# Reading an antibody interface on an Mrr-like N-terminal domain

The target is a restriction system protein with an Mrr-like N-terminal domain, from Verrucomicrobiota: MTTLHIDSLVALGAAGDFGLPLDTLLADLRRGRHRSLAQPQCEKALRDLADRSLAAPYESELGVARWRITARGRSALAEEGVG

The starting antibody Fv: VH: DVQLQESGPSLVKPSQTLSLTCSVTGDLVDLELWSWIRKFPGNRLEYMGFVDDNGKTYYNPSLKSRISITRDTSKNQYYLDLNSVTTEDTATYYCANFLRGYWGQGTLVTVSA VL: DIVLTQSPATLSVTPGNSVSLSCRASQSIQFLLHWYQQKSHESPRLLIKYATTLASGIPSRFSGSGSGTDFTLSINSVETEDFGMYFCQQLYGANMTFGGGTKLEIK

Backbone model:
Amino acid sequence: MTTLHIDSLVALGAAGDFGLPLDTLLADLRRGRHRSLAQPQCEKALRDLADRSLAAPYESELGVARWRITARGRSALAEEGVG
Amino acid sequence: DVQLQESGPSLVKPSQTLSLTCSVTGDLVDLELWSWIRKFPGNRLEYMGFVDDNGKTYYNPSLKSRISITRDTSKNQYYLDLNSVTTEDTATYYCANFLRGYWGQGTLVTVSA
Amino acid sequence: DIVLTQSPATLSVTPGNSVSLSCRASQSIQFLLHWYQQKSHESPRLLIKYATTLASGIPSRFSGSGSGTDFTLSINSVETEDFGMYFCQQLYGANMTFGGGTKLEIK
């Protein structure tokens, strides 16, 4: 996993069961060490995580997809030594 | 590989509850986002809902008053209950994992007096 | 609800020719679109994940493109096994709706 993948999973993990929409995740990552992150790069990171079943989009009653870390994603963070 | 198999009655009378079981076997490392989908005569697919790895459910708003999706993680089984069925509920019912693209074989349920 | 409009409804093609199938969303769904194939009496088969990612075991003659509202499934050099129904599904909204399908048939 890249630094962007790890930081994305950490941000999603902090959001818990509520998850984060793409725009909020992008903003959170930009406030950290990914100041110049563009939306296409964030989308690619989410696609990579979803392909590995580490994060998933899920339904929102507000009609906006929210991203959430999976149980497998939490295990992957633990293997990276991220708490 | 993961295998999904739907089971339950093929004929249900109007006003009864349609109850189906999805049995999941194989490599079970992926424990989230198991869904039910149905295909009507005429090739129309309808998403019904899913259950996540915490047991929380998410339903198609048009079915919300009549649908229940539950799971038994000790058996790797996922259940669909659809209350108060009518002939318009006649369809082929599938369980599926939409993240990985696994689908069961489908089971035709006919609602008829 | 997010409406997915697939066109054309039926596409007749001679094997060996290439085709493109359209799926248009009533609002932006970003990249959250899957493509499926379903042959008669079979379960749907996932072809393309998240608009552009080829699913495992799917031949490379299939490809997906697009984002936002306009999406395309392309089949390069159609084979006889490719005839059947094709559906798109969005994973963006609360109700993960399907398109009405495109029937790919032999000309």

Numbering runs sequentially along each chain, with no antibody scheme. The site takes in a target helix carrying R47 and D51, strands spanning A55–E59 and G63–R68, and the neighboring S53 and T70–R72. The light chain covers the helix, the heavy chain approaches R68 and T70, and both reach the strands. Structures and binding outcomes alike are computed, not measured.

Each round is compared with the parent sequence, meaning the best design so far.

## Heavy CDR-H1 and light framework position 49

Round 1 is heavy L33F, and predicted binding improves greatly. The leucine only grazes target A56 and P57, whereas the phenylalanine rests against A56 and T70. Nearby, heavy D27 gains a salt bridge to target R72, heavy L31 settles against that arginine, and heavy E32 hydrogen-bonds to target S53. Heavy F50 and Y58 give up some strand contacts. The larger ring probably fills a gap and seats CDR-H1 better, and it joins the parent sequence.

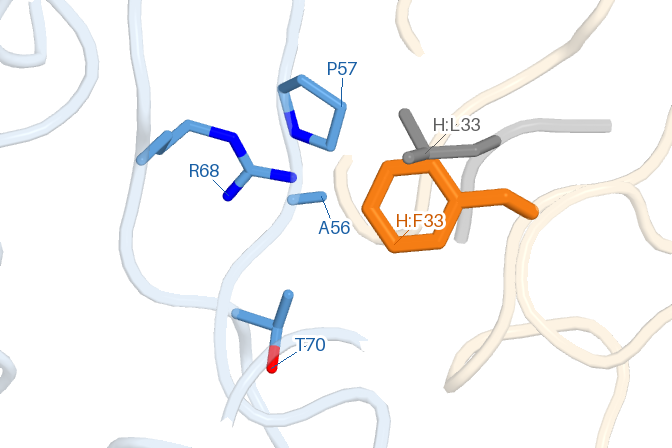
Heavy L33F near target A56, P57, R68 and T70, with the old side chain gray, the new one orange and target residues blue. In every panel, a dashed line is a polar contact in that particular model; a bond that most other predictions lack is treated as absent in the text.

Round 2 assesses heavy L31T with light K49Y, and modelled binding is far weaker than the parent's. The short threonine only skims target A71 and R72. The tyrosine lies against target D51 but cannot replace the lysine's salt bridge. Heavy E32 also loses its bond to target S53. Either substitution could be responsible.

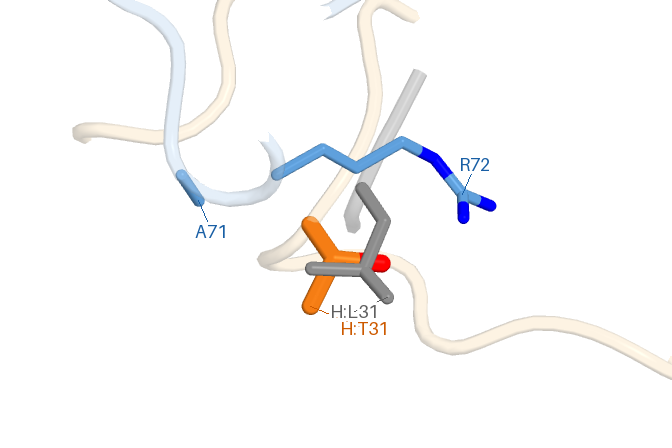
Heavy L31T beside target A71 and R72.

In round 3, the model suggests that light K49Y/G93N severely hinders recognition. In the parent, K49 pairs with target D51, and G93, in CDR-L3, brushes target E59. The variant cannot be placed reliably, so its contacts are unknown. Losing the charge pair is a plausible cause, but so is losing glycine's backbone freedom.

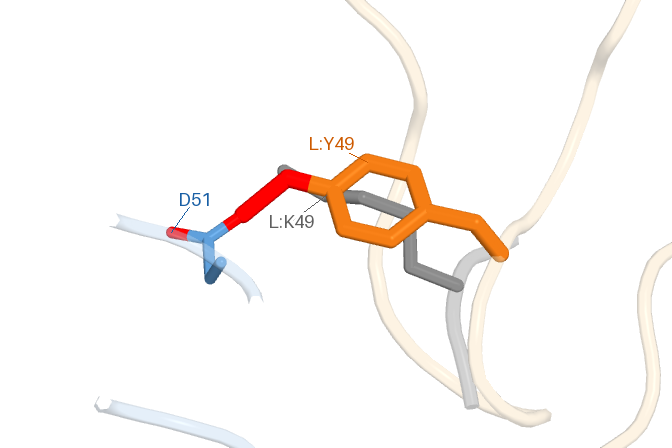
Light K49Y with target D51.

Round 4 brings heavy E32Q/L99I, and predicted binding moves downward. Glutamine keeps the hydrogen bond to target S53 but loses glutamate's salt bridge and close contact with target R72. In CDR-H3, isoleucine makes only glancing contacts where leucine sits firmly on target A56. Both charge and shape may matter, and this pair cannot separate them.

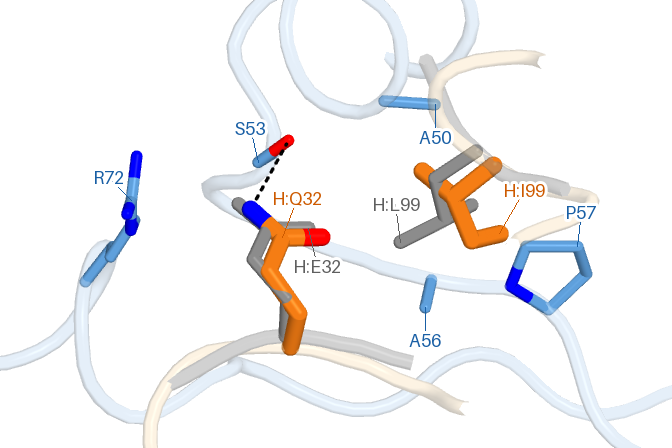
Heavy E32Q/L99I among target A50, S53, A56, P57 and R72.

Given heavy L31N alone in round 5, the variant is expected to fall short of the parent. Leucine's contact with target R72 gives way to a backbone hydrogen bond. Arginine has a long aliphatic stem, and covering it appears to be worth more than this polar contact.

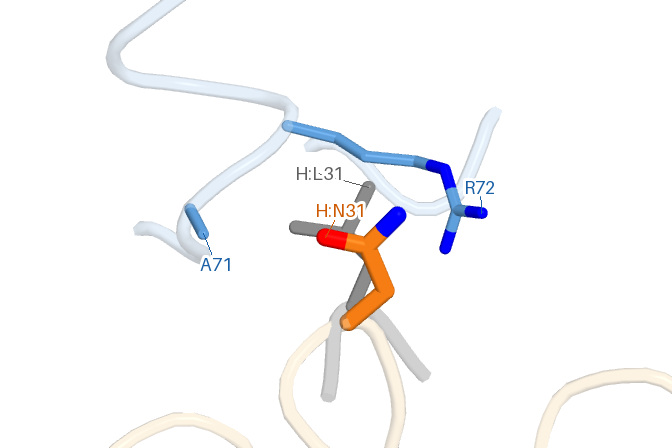
Heavy L31N beside target A71 and R72.

## The R47–D51 helix and the heavy loops across from it

Evaluating round 6, heavy D52G with light Y50N, suggests much poorer binding. In the parent, heavy D52 in CDR-H2 forms a salt bridge with target R68. Light Y50 in CDR-L2 covers target R47 and A50 and makes a backbone hydrogen bond with R47. With both the acid and the ring gone, no dependable pose emerges, and the blame cannot be divided.

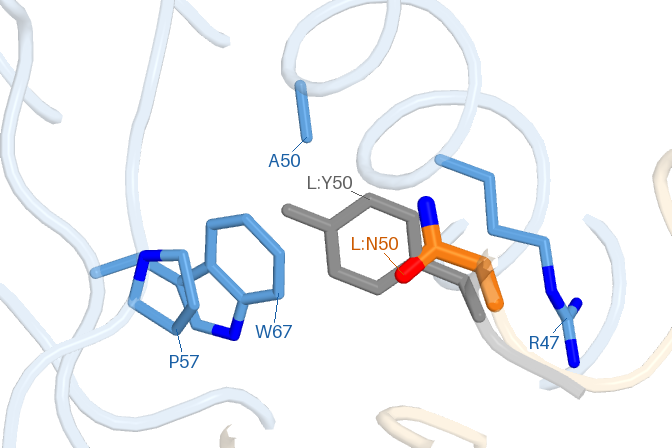
Light Y50N, with the variant laid onto the parent's pose, near target R47, A50, P57 and W67.

After heavy D27W with light K49Y in round 7, predicted binding deteriorates sharply. Tryptophan hardly reaches target R72, which the aspartate holds by a salt bridge, and tyrosine again sits against target D51 without a complementary charge. All three K49Y variants fare badly, which suggests the lysine matters, although each carries a second substitution.

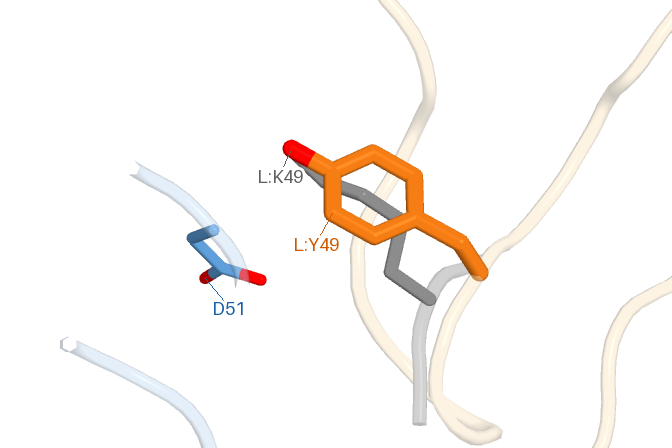
Light K49Y against target D51.

Round 8 tests light F31Y/L91I, whose modelled binding is weaker than the parent's. In CDR-L1, phenylalanine contacts target E43, R47 and W67, while tyrosine keeps E43 and R47 but loses W67. Position 91, in CDR-L3, only grazes target P57 with either side chain. Light Y50 also loses its hydrogen bond to target R47. The added hydroxyl may displace the ring, though L91I could contribute.

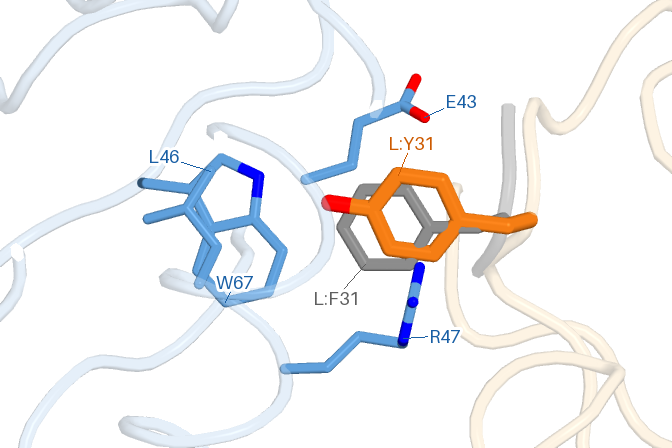
Light F31Y among target E43, L46, R47 and W67.

For round 9, the model suggests that heavy E32D/F33D strongly impairs recognition. The parent's glutamate reaches target S53 and R72, and its phenylalanine covers target A56 and T70. The variant has no trustworthy pose. One substitution shortens an acid, and the other puts a charge where a hydrophobic ring sits, so nearby arginines alone do not seem to make aspartate a good fit.

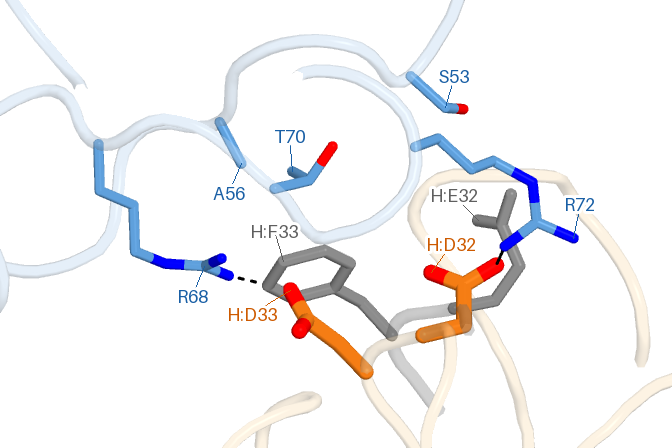
Heavy E32D/F33D near target S53, A56, R68, T70 and R72.

With light T53D/G93D in round 10, predicted binding moves upward. In CDR-L2, threonine scarcely meets target R47, but aspartate lies against it and forms a salt bridge. That comes with an unfavorable proximity to target D51, and light Y50 loses its hydrogen bond to R47. Light D93 merely brushes target S60 instead of E59. The new charge pair is the likelier explanation, though it is not tested alone. Both substitutions enter the parent sequence.

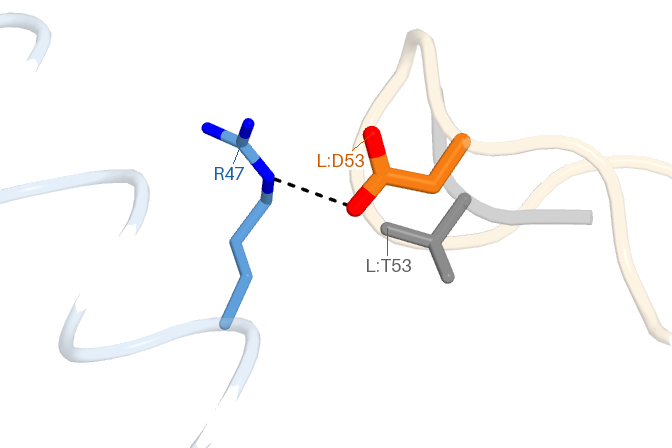
Light T53D beside target R47.

## The strand face and the R68–R72 edge

Given heavy L99Y in round 11, the variant is expected to bind less well than the new parent. Leucine nestles against target S53 and A56. Tyrosine instead contacts target P57 and hydrogen-bonds to its backbone. As with isoleucine earlier, the close fit at A56 is lost, suggesting that leucine's shape counts for more than an added hydrogen bond.

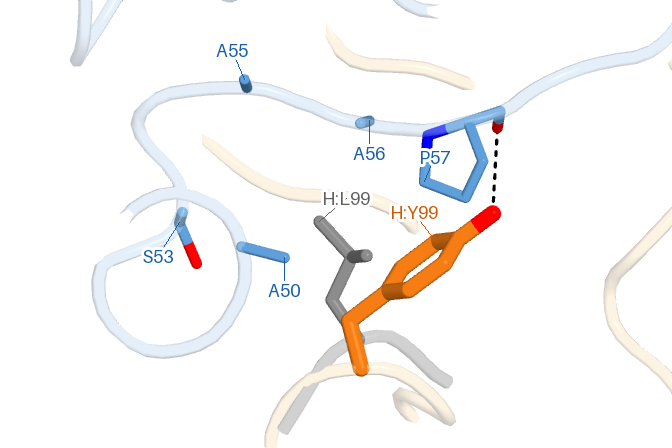
Heavy L99Y near target A50, S53, A55, A56 and P57.

Evaluating light L32R/D93E in round 12 suggests far poorer binding. Leucine, in CDR-L1, lies on target P57 and W67. Arginine keeps P57 and bonds to the backbone of target R66, but loses W67. The longer E93 brings its negative charge close to target E59. The pose shifts, separating heavy N54 from target D17 and light Y92 from target V64. Lost hydrophobic contact and repulsion may both contribute.

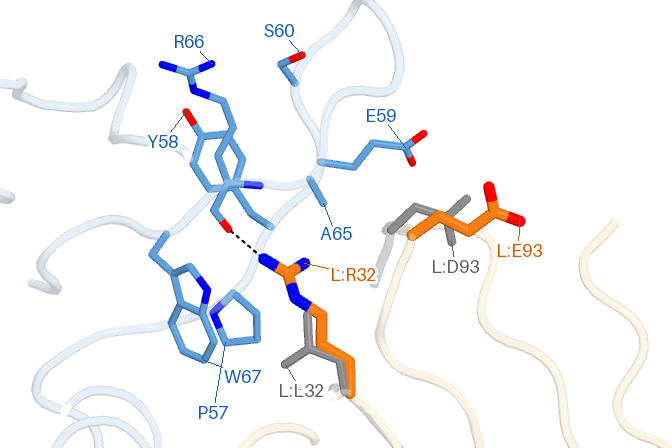
Light L32R/D93E along target P57–S60 and A65–W67.

After heavy D53P in round 13, predicted binding deteriorates greatly. This CDR-H2 aspartate forms a salt bridge with target R68, touches T70 and hydrogen-bonds to the A71 backbone. Proline keeps no consistent target contact, and heavy L31 comes away from target R72. The single substitution shows that the position matters in the model, though proline may also distort the loop.

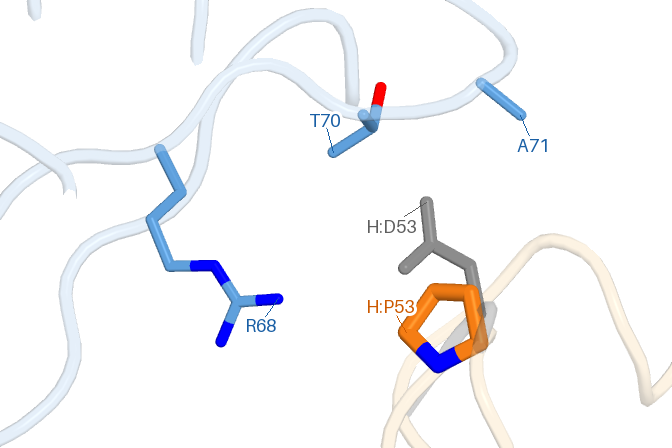
Heavy D53P near target R68, T70 and A71.

Round 14 assesses heavy L31Y, and modelled binding is on par with the parent's. Tyrosine preserves the contact with target R72, extends to A71 and adds a backbone hydrogen bond with R72. Together with the asparagine and threonine variants, this suggests that the position needs enough nonpolar bulk to cover the arginine, with little to gain beyond that. The parent keeps leucine.

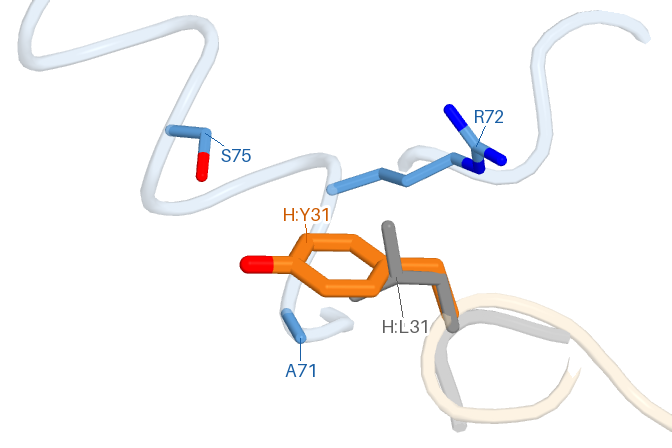
Heavy L31Y beside target A71, R72 and S75.

In round 15, the model suggests that heavy L28S with light M96R enhances recognition. Heavy position 28, in CDR-H1, makes no lasting target contact before or after. Light M96, in CDR-L3, has none in the parent, and arginine only grazes target P57. Heavy D53 shifts its contact from target T70 to A71. These contacts do not explain the gain. Both substitutions are kept.

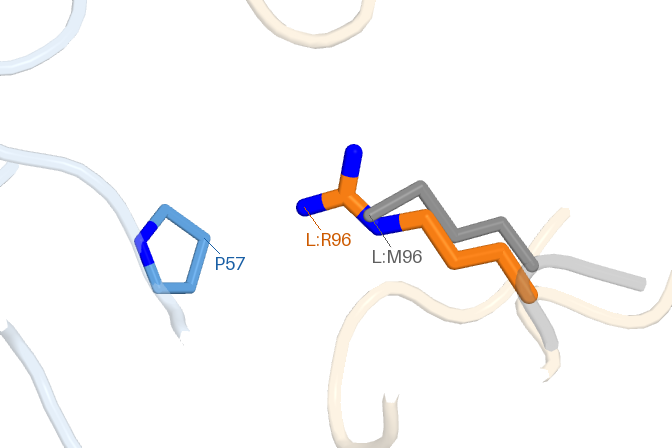
Light M96R near target P57.

## What this target wants

The best design carries heavy L28S/L33F and light T53D/G93D/M96R. It is predicted to bind far better than the starting Fv, with a confidently modelled interface.

Its sequence: VH: DVQLQESGPSLVKPSQTLSLTCSVTGDSVDLEFWSWIRKFPGNRLEYMGFVDDNGKTYYNPSLKSRISITRDTSKNQYYLDLNSVTTEDTATYYCANFLRGYWGQGTLVTVSA VL: DIVLTQSPATLSVTPGNSVSLSCRASQSIQFLLHWYQQKSHESPRLLIKYATDLASGIPSRFSGSGSGTDFTLSINSVETEDFGMYFCQQLYDANRTFGGGTKLEIK

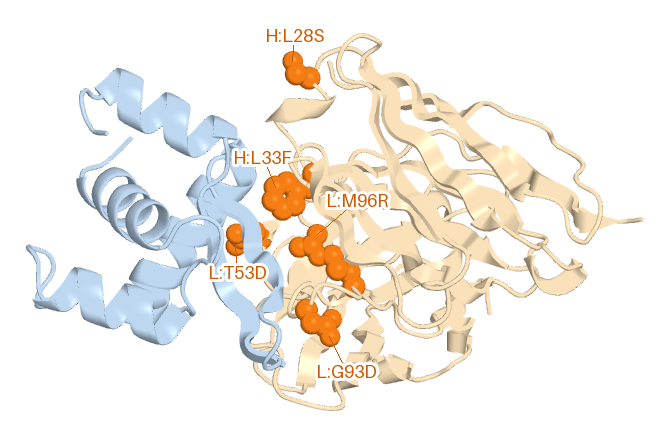
The whole final complex, with the target pale blue, the binder pale orange and side chains that differ from the start as orange spheres.

The predictions favor complementary charges around a nonpolar center. Acids at heavy 27 and 32 face target R72, those at heavy 52 and 53 face R68, and light D53 faces R47. Light K49 answers target D51. Of these, only heavy D53 is tested alone.

In the center, they favor phenylalanine at heavy 33 and leucine at heavy 99 over target A56, with leucine or tyrosine at heavy 31 against R72. Light F31 and L32 cover target W67, and light Y50 lies along R47 and A50.

They argue against breaking the charge pairs, putting proline at heavy 53, or trading a snug hydrophobic contact for a hydrogen bond. More tentatively, they also discourage a long acid at light 93, next to target E59.